# Reshaping a minibinder against reactive intermediate/imine deaminase

The surface this minibinder covers on reactive intermediate/imine deaminase is one face of a helix and the loops around it, a largely polar patch with several acidic side chains. The 94-residue binder lays its second helix across it, with support from its third. Every structure and binding effect here is computed, not measured.

Target: MNSDDRVPISSDNAPAAIGPYSQGVAVDGWVYCSGQIPIIPADGSVAQGIKDQTRQVLENLGQVLSAADCDFSNVIKTTVYLSDMATFSQMNEVYAQYFEVPYPARACVEAAALPKGVQVEIDAIARKRDST

Starting binder: SNLYALLGMDAETRLSILKEMYWNVNHEQLQAGKMLRKLRRMPPSEETERMIEEVEERKEELARDFKDLAELIQAVKDGDEEVVKEVIRRMEGR

Each step makes replacements in the incumbent, the best design so far, and is compared with it.

## Step 1: K19Y

K19Y is predicted to be favorable and becomes the incumbent. On binder helix 2, K19 packs against target I40, forms a salt bridge with D43 and hydrogen-bonds to S45. Tyrosine keeps the I40 contact and hydrogen-bonds to D43, while binder K77 trades its bond to the D43 backbone for a salt bridge. A ring with a polar tip plausibly suits this partly greasy, partly polar loop.

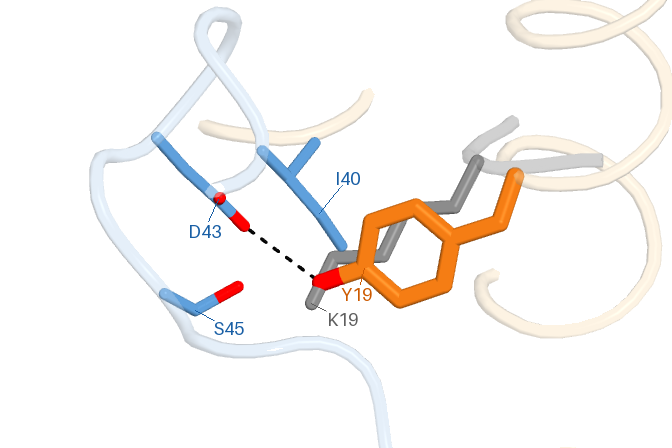
K19Y beside target I40, D43 and S45, with the old side chain gray, the new one orange and target residues blue. Only one of the repeated predictions is pictured each time, with dashes for its possible hydrogen bonds; the text goes by what most predictions agree on, which may be fewer bonds.

## Step 2: Y19F and N26D

According to the prediction, the Y19F/N26D variant binds far worse than the incumbent, with no reliable docking. Phenylalanine lacks the hydroxyl for bonding to target D43. Aspartate puts a negative charge where binder N26 hydrogen-bonds to target E59 and Q63. Either could be responsible.

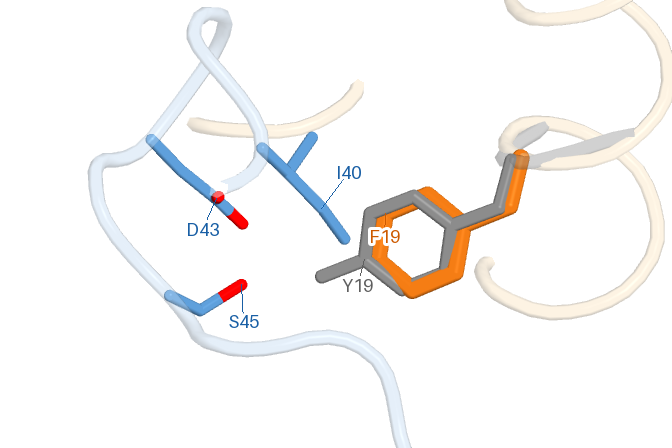
Y19F laid onto the earlier pose, with target I40, D43 and S45.

## Step 3: Y19T and A70S

The model suggests that Y19T with A70S severely hinders recognition, leaving the binder's placement uncertain. Threonine may be too short to span target I40 and D43, and serine adds polarity where A70, on binder helix 3, rests against target A42. Their effects cannot be separated.

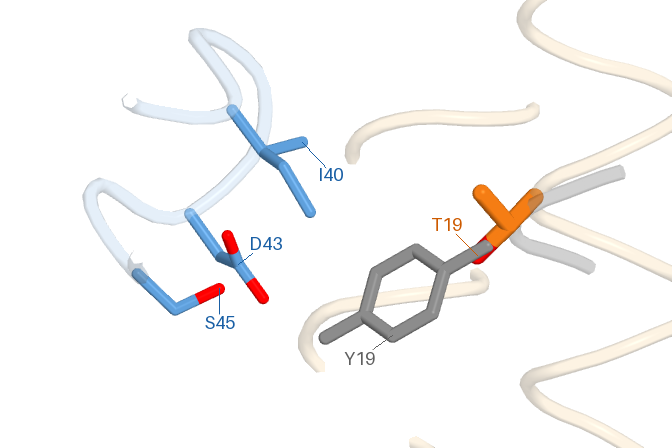
Y19T with target I40, D43 and S45.

## Step 4: Y22V and W23D

In the Y22V/W23D variant, the predicted interaction is greatly weakened, and no dependable complex emerges. Binder Y22 lies against target I40 and A42 and bonds to the A42 backbone, while W23 covers target D52 and R55 and bonds to Q56. Losing both rings and bringing an acid near D52 are plausible causes.

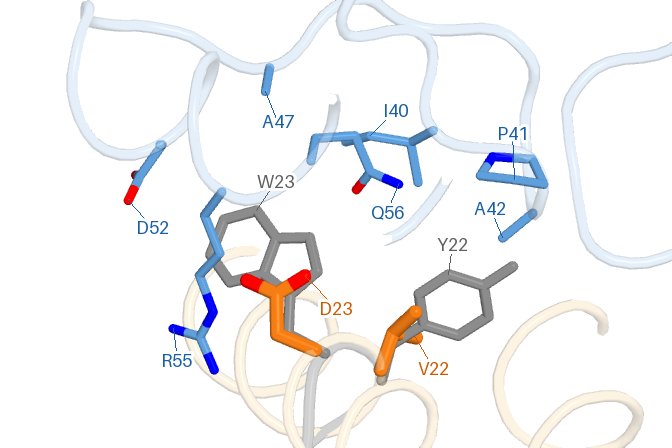
W23D and Y22V laid onto the earlier pose, with target I40, P41, A42, A47, D52, R55 and Q56.

## Step 5: Q74K

With Q74K in place, predicted binding is about the same, so the incumbent stays. This helix 3 glutamine only grazes target A42 and D43, and lysine grazes just A42. The added charge finds no salt bridge.

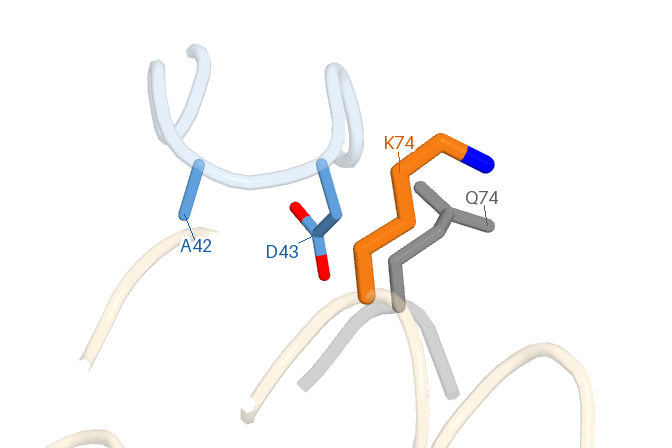
Q74K near target A42 and D43.

## Step 6: R37A

Think of R37A as a large predicted downgrade, with no trustworthy binding mode. On binder helix 2, R37 lies along target D69, C70 and D71, hydrogen-bonding to the C70 backbone and pairing with D71's charge. Alanine has neither the reach nor the chemistry for those bonds.

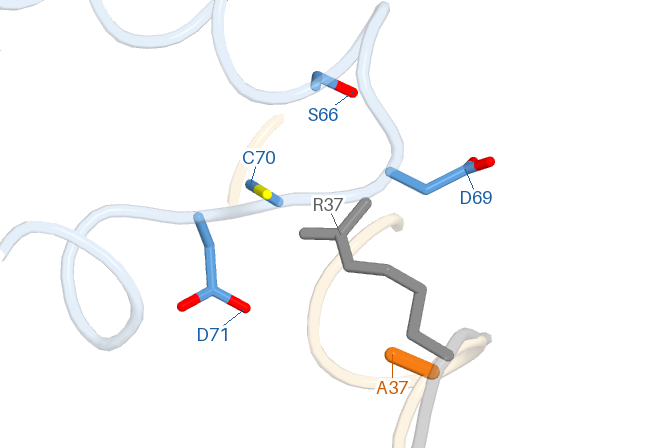
R37A laid onto the earlier pose, with target S66, D69, C70 and D71.

## Step 7: R37Q

R37Q is computed to be unfavorable, again without a reliable pose. Glutamine can donate hydrogen bonds, but it is shorter than arginine and cannot form the salt bridge with target D71. Both replacements suggest that this acidic loop wants a long, positive side chain.

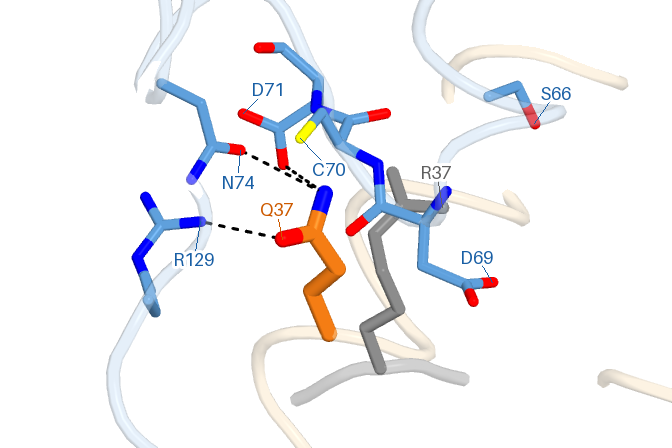
R37Q with target S66, D69, C70, D71, N74 and R129.

## Step 8: N26S and K77P

The prediction has the N26S/K77P variant binding far better, and it becomes the incumbent. Serine keeps the hydrogen bonds to target E59 and Q63 with less bulk, while proline gives up binder K77's contact with target D43. Elsewhere, binder H27 now meets target Y98, and binder Q74 bonds to the target's A42 backbone. The helices may settle more snugly, but neither replacement can be credited alone.

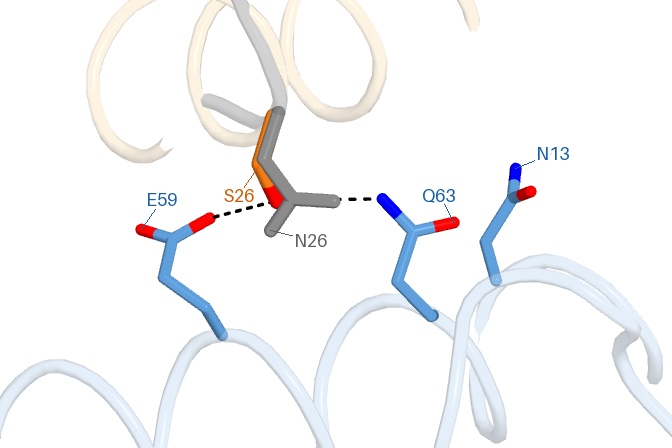
N26S with target N13, E59 and Q63.

## Step 9: R41D

The model suggests that R41D leaves recognition essentially unchanged, and it is not kept. Binder R41 sits against target R129, positive beside positive, and aspartate turns that into a salt bridge. However, binder R37 now lies close to R129, which may offset the benefit.

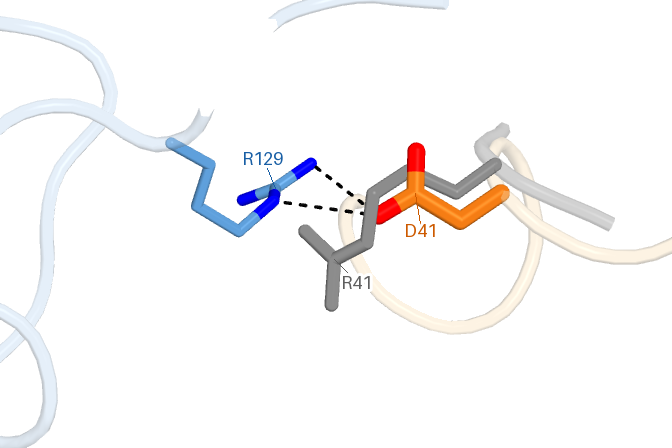
R41D beside target R129.

## Step 10: R89K

In the R89K variant, the modelled interaction is preserved, and the incumbent stands. Neither side chain makes lasting contact with the target from this spot on binder helix 4, and the charge stays the same.

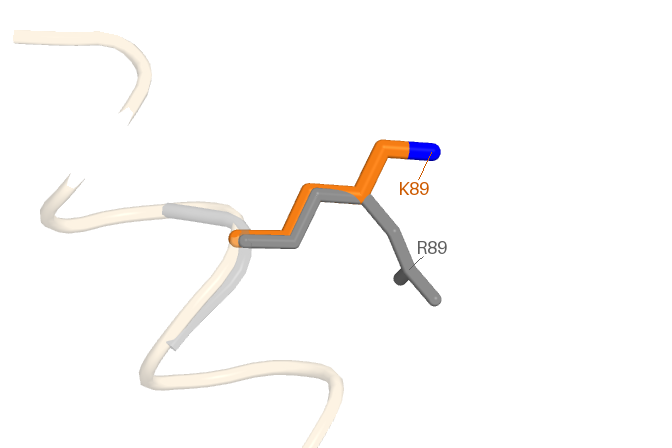
R89K, with no target residue close enough to be drawn.

## Step 11: W23R

With W23R in place, predicted binding is stronger, making this the incumbent. Arginine keeps tryptophan's packing against target D52 and R55 and its hydrogen bond to Q56, and adds packing on Q56 and a salt bridge with D52. Binder Y19 and S26 also gain packing against target D43 and E59, respectively. A long side chain with a charged tip seems to suit this polar helix face.

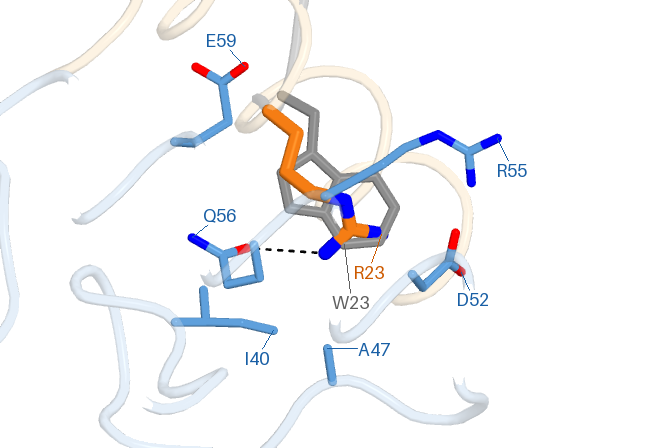
W23R with target I40, A47, D52, R55, Q56 and E59.

## Step 12: Y19F and R23D

Y19F with R23D amounts to a large predicted downgrade, and the binder cannot be placed with confidence. Phenylalanine cannot make tyrosine's hydrogen bonds, now to target D43 and S45, and aspartate offers target D52 a like charge in place of a partner. Neither replacement has been tried alone, so the cause stays open.

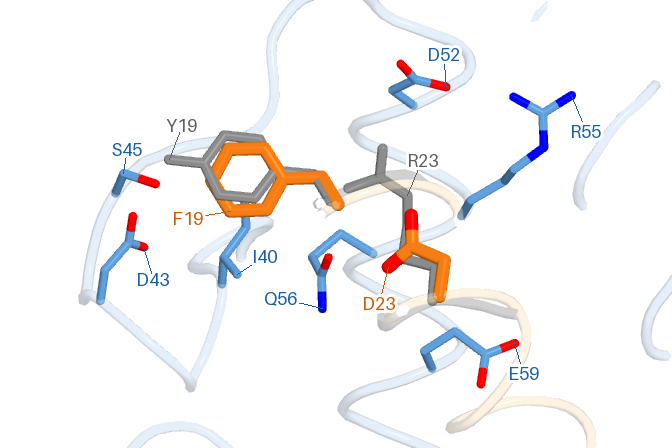
R23D and Y19F laid onto the earlier pose, with target I40, D43, S45, D52, R55, Q56 and E59.

## Step 13: Q29F

Q29F comes out unfavorable in the prediction. On binder helix 2, Q29 hydrogen-bonds to target Q63, whereas phenylalanine merely brushes Q63 and S66. The ring apparently gains too little packing to repay the lost bond.

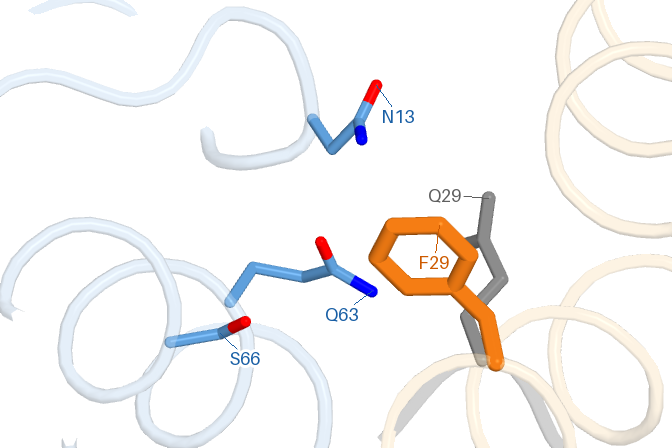
Q29F near target N13, Q63 and S66.

## Step 14: L30A

According to the prediction, L30A binds far worse than the incumbent. Binder L30 nestles against target E59, G62 and Q63, where glycine's lack of a side chain leaves room on the helix. Alanine only skims target S66, probably leaving that space empty, and a new contact between binder R23 and target E59 does not compensate.

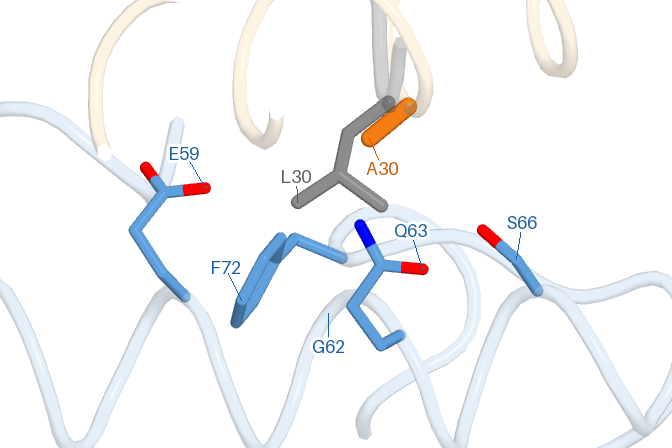
L30A with target E59, G62, Q63, S66 and F72.

## Step 15: R41K

The model suggests that R41K makes no real difference to recognition, so it is not adopted. Lysine loses arginine's packing against target R129 but keeps a positive charge nearby. Since aspartate is also neutral in effect, this position seems to contribute little.

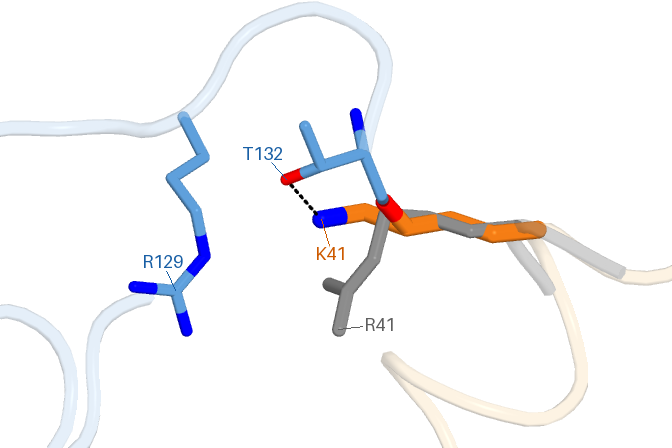
R41K near target R129 and T132.

## Step 16: R23I

In the R23I variant, the predicted interaction holds about level, and arginine stays. Isoleucine gives up the salt bridge to target D52 and the hydrogen bond to Q56, packing instead against R55, Q56 and E59. Binder S26 loses its packing on E59. The salt bridge therefore looks dispensable, and fit along the helix may matter as much as charge.

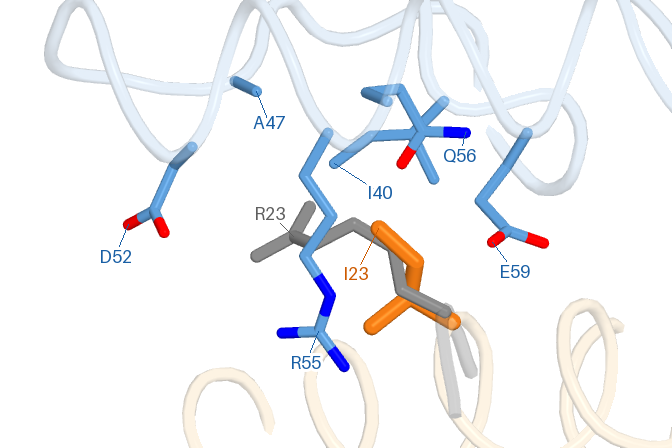
R23I with target I40, A47, D52, R55, Q56 and E59.

## Step 17: Y19D

With Y19D in place, predicted binding is weaker. Aspartate still touches target I40 but loses the packing on D43 and the bonds to D43 and S45, although binder R37 gains packing on target D71. A short, negative side chain is probably a poor match for a loop that already carries an acid.

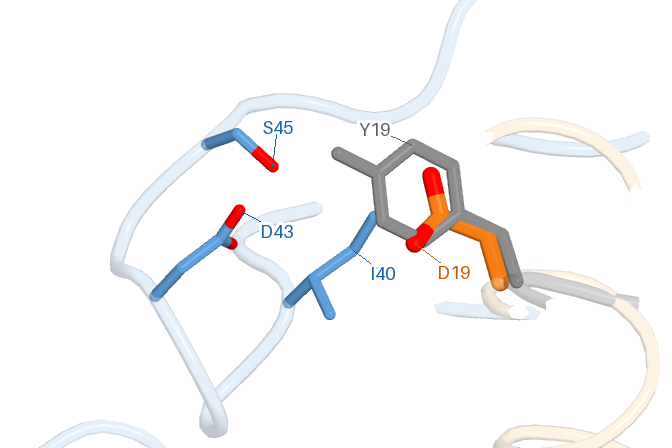
Y19D with target I40, D43 and S45.

## The resulting design

The best design carries K19Y, W23R, N26S and K77P. It is predicted to bind far better than the starting binder, with a confidently modelled interface.

Final binder: SNLYALLGMDAETRLSILYEMYRNVSHEQLQAGKMLRKLRRMPPSEETERMIEEVEERKEELARDFKDLAELIQAVPDGDEEVVKEVIRRMEGR

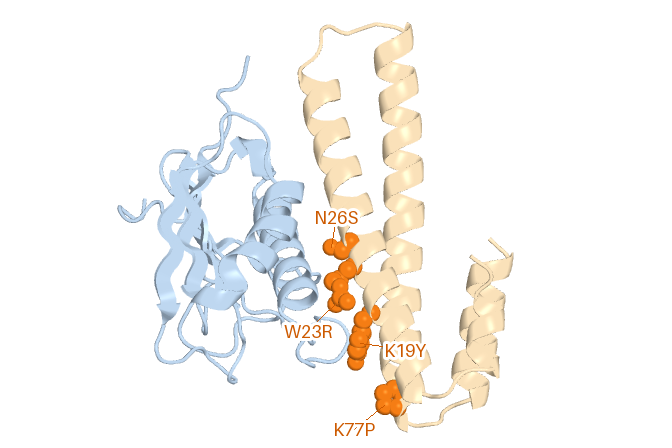
The final complex, target pale blue and binder pale orange, with side chains that differ from the start as orange spheres.

## What this target wants

The predictions favor an interface carried by binder helix 2. They prefer tyrosine at 19, against target I40, D43 and S45, and leucine at 30, over target G62. Position 37 wants arginine for the target's C70 backbone and D71, and 29 wants a hydrogen-bonding partner for target Q63, such as glutamine. At 23, either arginine or isoleucine suits the target helix around R55 and Q56.

Serine at 26, bonding to target E59 and Q63, is favored together with proline at 77. Binder Y22 and H27 also make close contacts, though their individual worth is untested. Positions 41, 74 and 89 tolerate the replacements tried.

The predictions argue against shrinking L30, shortening and neutralizing R37, or putting phenylalanine at 29. Acids facing the target's D43, D52 or E59 also look risky: aspartate at binder position 19 weakens modelled binding on its own, while the evidence at 23 and 26 comes only from paired replacements.